Fitting a nanobody to a greasy, positively charged patch of PilT

How do you grip a surface that is both oily and charged? This site on an archaeal protein annotated as twitching motility protein PilT mixes aromatic rings and leucines with arginines and a lysine. A binder has to cover the hydrophobic parts while leaving the charges either a partner or access to water.

Here a nanobody is altered one variant at a time, each built on and compared with the best so far, the working design. All structures and outcomes are computed predictions, with no lab measurements behind them.

The target sequence is: MSSKEPTKAPLPRGVIIDANVLFIPFQFGVNLTESLRELLGEGVEIIVPSSVIDELERLPGEDWRKRAALKLARRFRIVRTEGKGDRAILELAKRLKLPVVTQDKELKKRLKAEGIKVITLRERSYFVFI

The starting nanobody is: EVQLVESGGGLVQPGGSLRLSCAASGRTFNIVEYGWFRQAPGKGRELVASIFTVYGITYYPDSVEGRFTISRDNAKRMVYLQMNSLRAEDTAVYYCAAAVPSETPGEFDYWGQGTQVTVSS

A model of the two together, with the target as the first chain:
Amino acid sequence: MSSKEPTKAPLPRGVIIDANVLFIPFQFGVNLTESLRELLGEGVEIIVPSSVIDELERLPGEDWRKRAALKLARRFRIVRTEGKGDRAILELAKRLKLPVVTQDKELKKRLKAEGIKVITLRERSYFVFI
Amino acid sequence: EVQLVESGGGLVQPGGSLRLSCAASGRTFNIVEYGWFRQAPGKGRELVASIFTVYGITYYPDSVEGRFTISRDNAKRMVYLQMNSLRAEDTAVYYCAAAVPSETPGEFDYWGQGTQVTVSS
């Protein structure tokens, strides 16, 4: 459990994000790539489930911030998923064995119950494992 | 505590070009988005271009897309609006605006005084 010396566990090569995380750069000026690299190492790849793209496209209105989030998502690796919402994210995380970044309380609980590592934004500025 | 000062407005013929500048000063490190807005007499203020400081993602409404380009020079703390193929309906006062971090993005917190652009024969 706790360690007096940090254990050098392998850093994940990727991290999965939910739809709300794509708005963080526009809300708070946080660069996802740089901030997640600080936590997870230089080689980390940001992964967007295709269900997240679908969710963003279904948001109501012509909010230009929605368009910005979609443009940002397409700069990352998009991985095809079946299903919608939390289930799609959970199934992808289990399949790829990768951590998930989310601010959503219910998704955090579901991920932890399945043994999936969860990352969240603190202080509007940096990411941590929880 | 951000100040924005626009310049570069003037009179231009239809089909012409004009470049607006916005000098930003003060606590600019906290800005997440810059925008250019315009307001014609008797009309509401409308966004014509925006740029996010992270990733440099831009947005343009259909009325100006392909004709207007927003850009930044971070070292000089400048935001620019290049306006090409100008039309009479582009006549307005143009304002530079900046937004700081917010849980509910969509509003701009700081505004310049505006610069007049007049497109006329």

Residues are numbered sequentially along each chain, without an antibody numbering scheme, and substitutions are always in the binder.

In the binder's CDR3 loop, Pro105 rests against target Gln27 and Arg65. Is Pro105Glu worth pursuing? Not for binding, which is predicted to stay about the same, so the proline remains. The glutamate lands near the like charge of target Asp63, while binder Tyr55 gains contact with target Phe76. Small losses and gains may cancel.

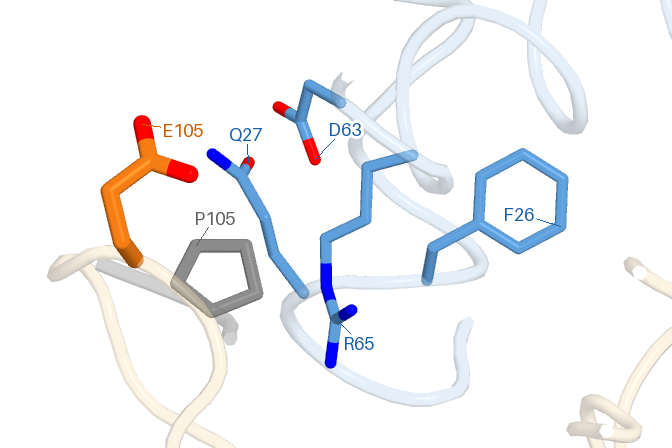
Pro105Glu near target Gln27, Asp63 and Arg65, with the old side chain gray, the new one orange and the target blue. Here and below, any dashes link polar atoms that lie close in one sampled model; only those that persist from model to model count as bonds in the text.

Binder Tyr55, in CDR2, packs against target Pro25, Asn31 and Leu72. It hydrogen-bonds to Asn31, Thr33 and the backbone of Leu32 and Thr33, while its own backbone bonds to Arg75. What does Tyr55Gly do to binding? It is predicted to impair it severely, and is discarded. Glycine only grazes Arg75, and neighboring CDR2 residues lose contacts too, suggesting that the tyrosine anchors the loop.

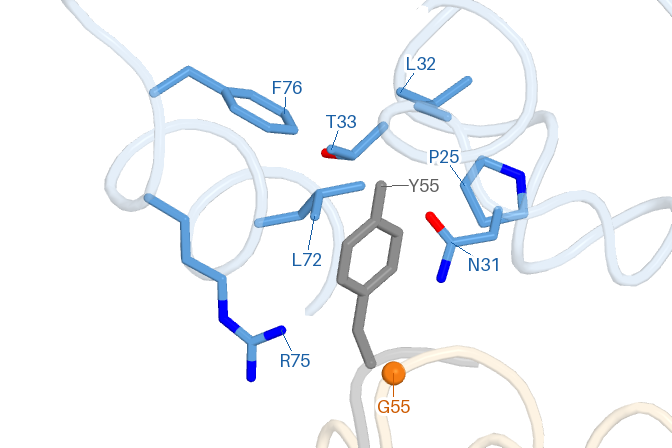
Tyr55Gly among target Pro25, Asn31, Thr33, Leu72 and Arg75.

Tyr55Arg replaces that same tyrosine, and Gly106Thr replaces a CDR3 glycine that skims target Arg65. Could the pair boost affinity? No, predicted binding falls sharply, and both are dropped. No reliable pose emerges, so there are no contacts to interpret, though arginine plausibly sits badly beside target Arg75.

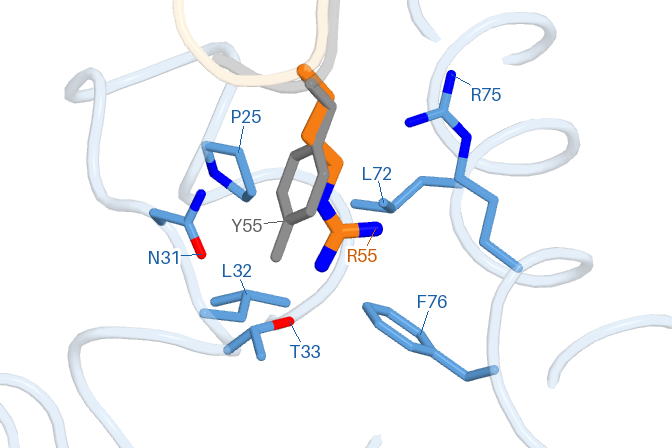
Tyr55Arg overlaid on the working design's pose, near target Asn31, Leu72 and Arg75.

Binder Tyr59, in CDR2, lies against target Trp64 and Arg67. Binder Glu103, in CDR3, touches target Phe28, forms a salt bridge with Arg124 and bonds through its backbone to Gln27. Do Tyr59Phe and Glu103Ala leave binding intact? Yes, it is predicted to be essentially untouched, and neither is adopted. Phenylalanine keeps the packing, while alanine makes no lasting contact. Both the hydroxyl and this salt bridge seem dispensable, unless their effects offset.

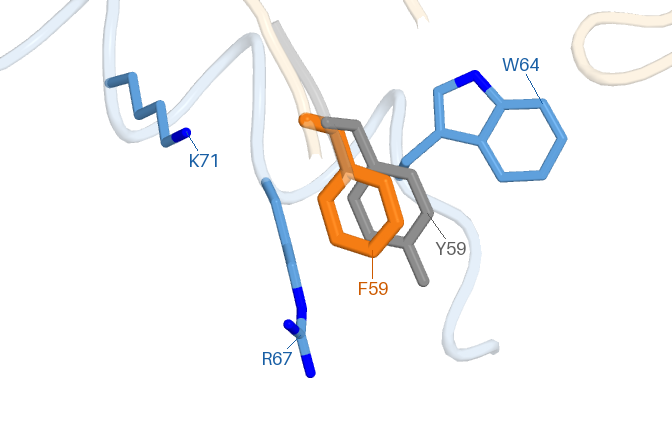
Tyr59Phe beside target Trp64, Arg67 and Lys71.

Is Tyr59Asp, which removes the ring lying on target Trp64 and Arg67, worth pursuing? Yes, it is predicted to bind better, and it enters the working design. Aspartate still touches both residues and adds salt bridges to target Arg67 and Lys71. Charge pairing probably offers more here than either aromatic ring does, even though binder Pro105 slips off target Arg65.

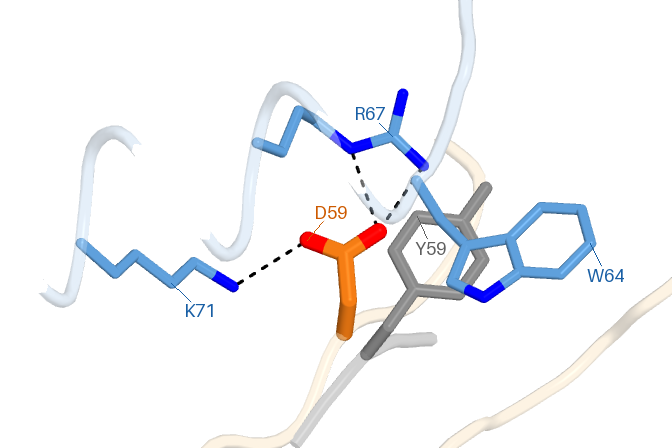
Tyr59Asp with target Trp64, Arg67 and Lys71.

In CDR1, binder Glu33 hydrogen-bonds to target Trp64 and pairs with Arg65. In CDR2, Ile57 nestles among target Phe26, Ala68, Lys71 and Leu72. How do Glu33Asp and Ile57Leu affect binding? They impair it badly in the prediction and are set aside. The shorter aspartate touches Trp64 but loses the hydrogen bond and salt bridge. Leucine contacts Leu72 and Arg75, giving up the rest of its niche. Reach and branching probably matter, although the blame cannot be divided.

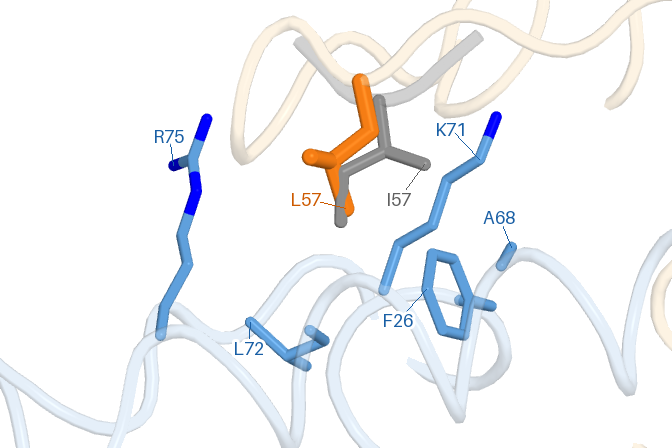
Ile57Leu among target Phe26, Ala68, Lys71, Leu72 and Arg75.

Tyr55Phe removes the hydroxyl that bonds around target Asn31 and Thr33, and Pro101Lys replaces a CDR3 proline resting on target Phe28. Could they strengthen binding? No, they are expected to reduce it, and neither is kept. Phenylalanine retains the packing and the backbone bond to Arg75 but loses the other hydrogen bonds, while lysine still touches Phe28. The missing hydroxyl is the likelier cause, though losing proline's rigidity could contribute.

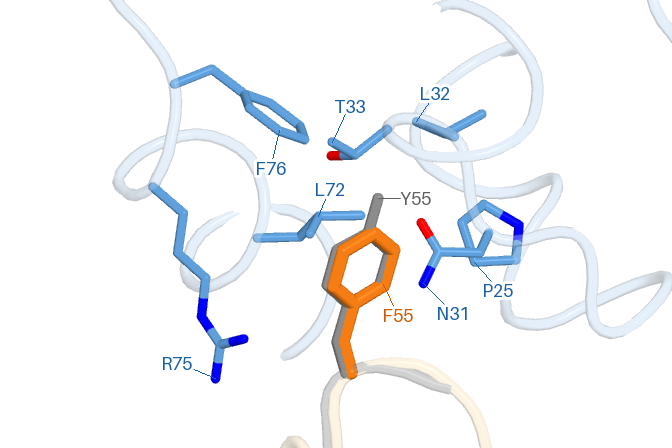
Tyr55Phe near target Pro25, Asn31, Thr33 and Leu72.

Binder Ser102 shares a backbone-to-backbone hydrogen bond with target Gln27, and Gly106 only brushes target Trp64 and Arg65. Do Ser102Tyr and Gly106Ser preserve binding? Yes, and they are predicted to improve it, so both join Asp59 in the working design. Tyrosine keeps the backbone bond and lays its ring against Gln27 and Arg65, while the serine's backbone bonds to Arg65. Either or both could be helping to seat CDR3.

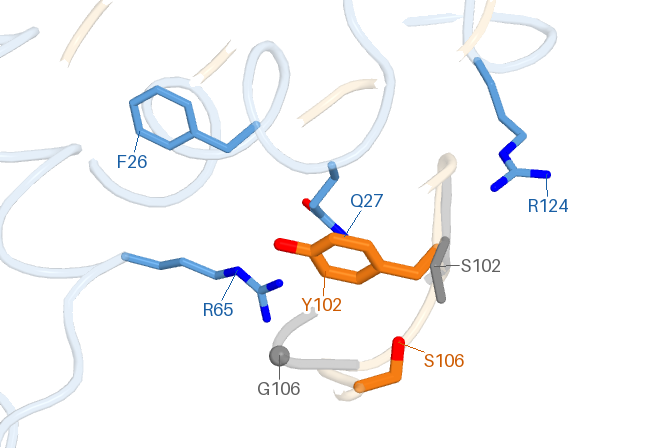
Ser102Tyr and Gly106Ser near target Phe26, Gln27 and Arg65.

Is Ser106Leu worth pursuing, where the binder's backbone now bonds to target Arg65? No, it is predicted to bind worse, so serine stays. Leucine leans on Arg65, but the hydrogen bond disappears. Its bulk may push the backbone out of position.

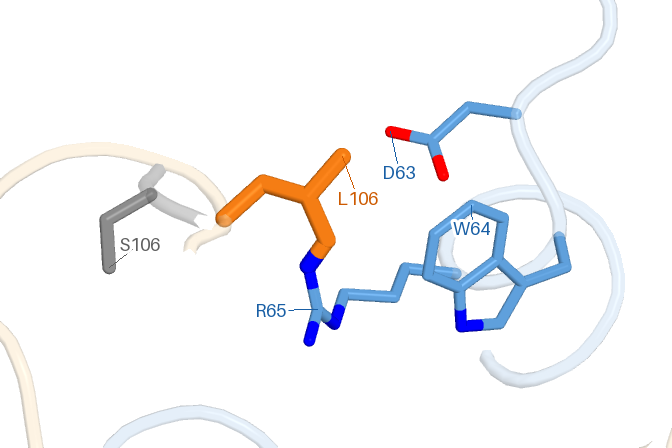
Ser106Leu beside target Asp63, Trp64 and Arg65.

Earlier in CDR3, binder Ala99 grazes target Arg65, and Val100 has no consistent target contact. What do Ala99Val and Val100Glu mean for binding? The prediction is that they improve it, and both are carried forward. The contacts do not explain why: neither position gains any, and binder Phe52 and Tyr55 lose touch with target Trp64 and Phe76, respectively. Loop shape or added negative charge near a basic surface might be responsible.

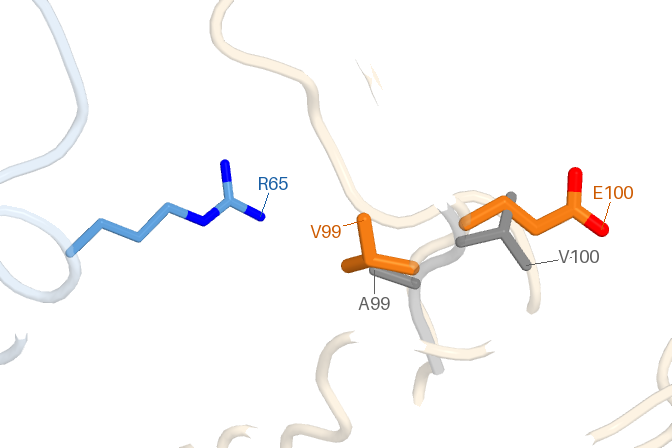
Ala99Val and Val100Glu shown with target Arg65.

Binder Glu103 still meets target Gln27, Phe28 and Arg124. Could Glu103Asp raise affinity? No, binding is expected to stay about level, and glutamate remains. Aspartate keeps the backbone bond and salt bridge but loses the packing on Phe28. Together with the earlier alanine, this suggests a tolerant position.

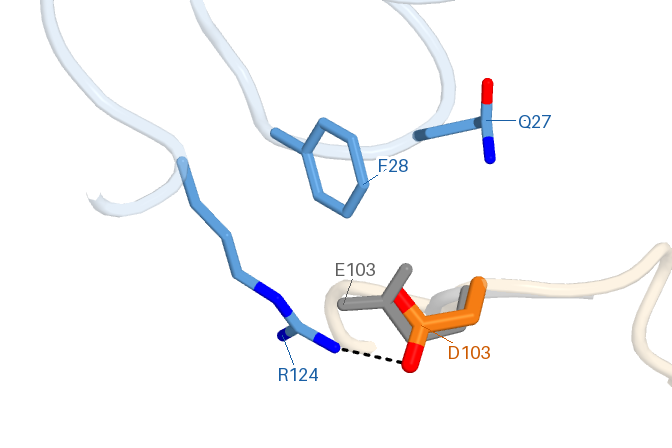
Glu103Asp near target Gln27, Phe28 and Arg124.

Does Tyr55Arg on its own, replacing the ring between target Pro25, Asn31 and Leu72, leave binding intact? No, the predicted loss is large, and tyrosine stays. The nanobody shifts its pose, with the arginine touching target Gly29 and bonding to its backbone. Binder Asn30 gains a hydrogen bond to target Arg124, but framework Leu47 leaves target Trp64. This substitution could alone account for the earlier result with Gly106Thr, so the threonine's effect remains unknown.

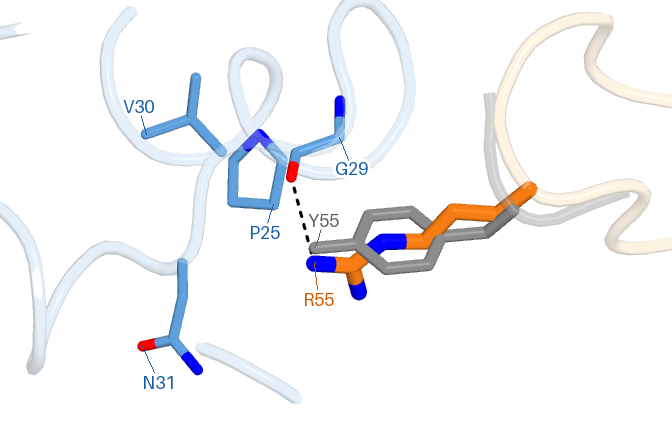
Tyr55Arg near target Pro25, Gly29 and Asn31, with the previous binder overlaid on the variant's pose.

Binder Ile57 fills its niche by target Phe26, Ala68, Lys71 and Leu72, while Tyr102 now lies on target Phe26, Gln27 and Arg65. Are Ile57Asp and Tyr102Phe worth pursuing? No, the variant is predicted to bind far worse and is dropped. Aspartate trades the packing for a salt bridge to target Arg75, and binder Tyr55 loses its bonds to target Asn31 and Thr33. Phenylalanine keeps most contacts, apart from Phe26. Placing a charge in a hydrophobic niche is the likelier problem.

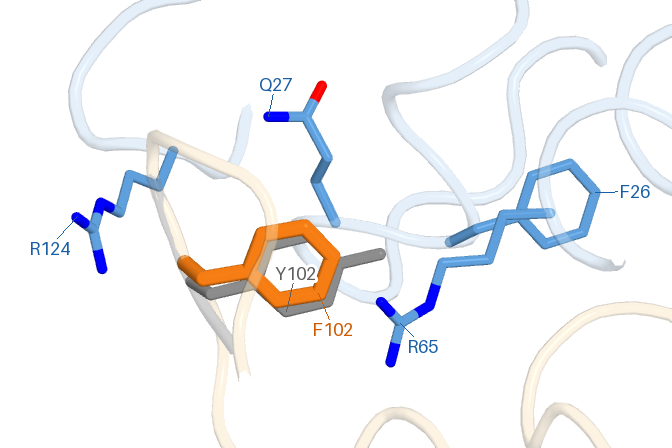
Tyr102Phe with target Phe26, Gln27 and Arg65.

Binder Asp59 pairs with target Arg67 and Lys71, and Pro105 now touches target Gly61. How does binding respond to Asp59Asn and Pro105Leu? It is predicted to weaken, and neither is kept. Asparagine touches target Trp64 and hydrogen-bonds to Lys71 but cannot form salt bridges. Leucine finds no stable contact, and binder Tyr102 comes off target Arg65. The result fits a need for negative charge at position 59, though the loop change may share the cost.

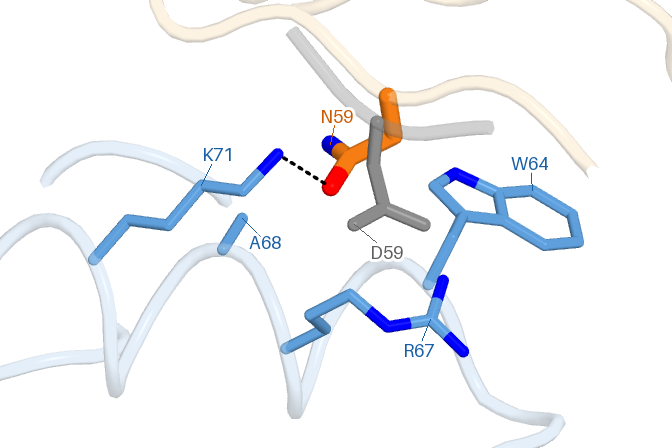
Asp59Asn beside target Trp64, Arg67 and Lys71.

Tyr55Asn puts a small amide in place of the ring by target Asn31 and Leu72, and Glu103Tyr replaces the partner of target Arg124. Could these tighten binding? No, it is expected to drop steeply, and both are discarded. The pose is too uncertain to read. Asparagine is probably too short to stand in for tyrosine, but its effect is not isolated.

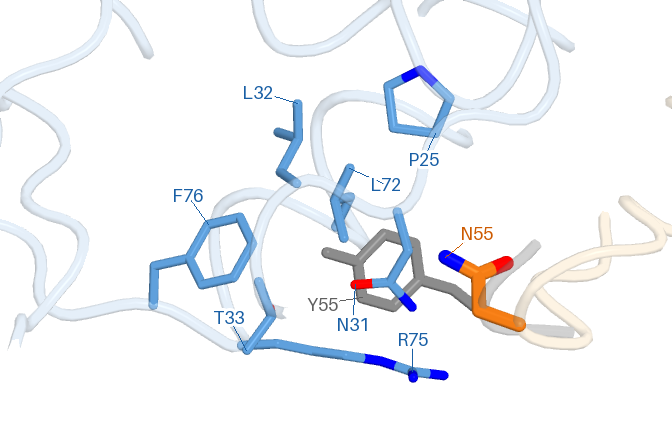
Tyr55Asn overlaid on the working design's pose, near target Asn31, Thr33 and Leu72.

Tyr55Trp enlarges the ring beside target Asn31 and Thr33, while Tyr102Thr removes the one on target Phe26, Gln27 and Arg65. Does binding survive intact? No, it is predicted to be much weaker, so both tyrosines stay. Tryptophan contacts target Asn31, Leu72, Arg75 and Phe76 without any of tyrosine's hydrogen bonds. Threonine keeps only the backbone-to-backbone bond with Gln27. Both losses may count.

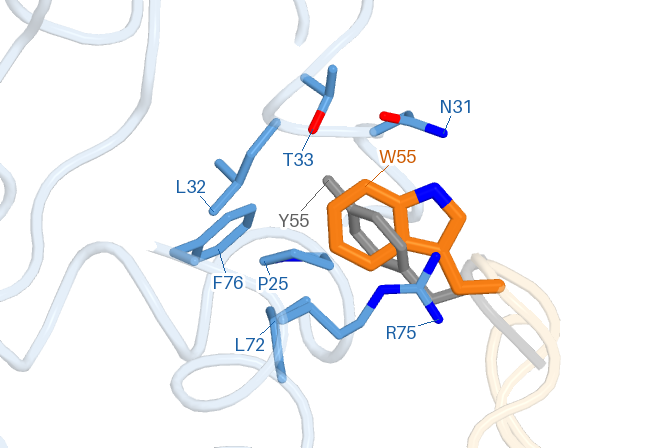
Tyr55Trp among target Asn31, Leu72, Arg75 and Phe76.

Tyr55Thr shortens the side chain that reaches target Thr33, and Pro105His replaces the proline against target Gly61. Is this pair worth pursuing? No, predicted binding is far poorer, and neither is adopted. With no dependable pose, the cause is uncertain, but threonine's hydroxyl is unlikely to reach where tyrosine's does.

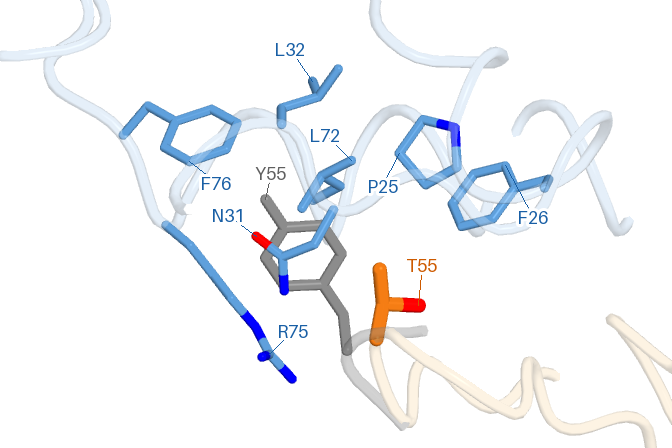
Tyr55Thr overlaid on the working design's pose, near target Pro25, Asn31 and Leu72.

The best design overall carries Tyr59Asp, Ala99Val, Val100Glu, Ser102Tyr and Gly106Ser. It has a confidently modelled interface and is predicted to bind far better than the start.

Its sequence is: EVQLVESGGGLVQPGGSLRLSCAASGRTFNIVEYGWFRQAPGKGRELVASIFTVYGITDYPDSVEGRFTISRDNAKRMVYLQMNSLRAEDTAVYYCAAVEPYETPSEFDYWGQGTQVTVSS

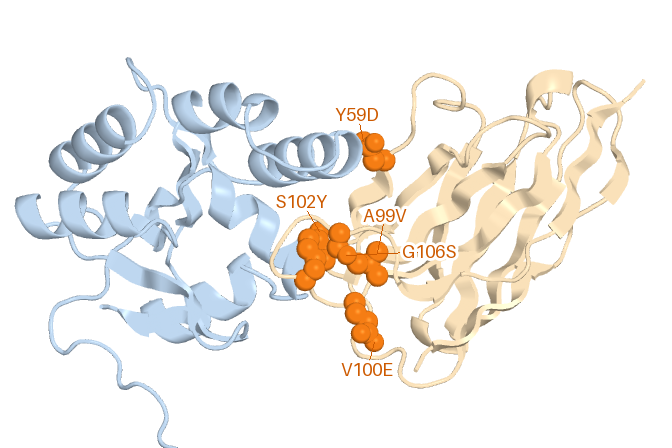
The final complex, with the target pale blue, the binder pale orange and side chains that differ from the start as orange spheres.

So what does this target want from a binder? Above all, the predictions favor tyrosine at position 55, with its ring against target Pro25 and Leu72 and its hydroxyl bonding around Asn31 and Thr33. Every variant replacing it fares worse, with the phenylalanine variant suffering least. They also favor isoleucine at 57 in the hydrophobic niche and a long acid at 33 to reach target Arg65, although both were only changed in pairs. Position 59 does best with aspartate facing target Arg67 and Lys71. Binder Val32, Leu47, Phe52 and Phe108 cover the target's aromatic rings but were never varied.

In CDR3, the predictions favor an aromatic ring at 102 together with a small serine at 106, near target Gln27 and Arg65. Val99 and Glu100 help as a pair for unclear reasons, while 103 and 105 tolerate some change. The things to avoid are replacing Tyr55, putting charge at 57, neutralizing 59 and crowding 106. An acid appears to pay off where it meets the target's basic residues while keeping the packing around it.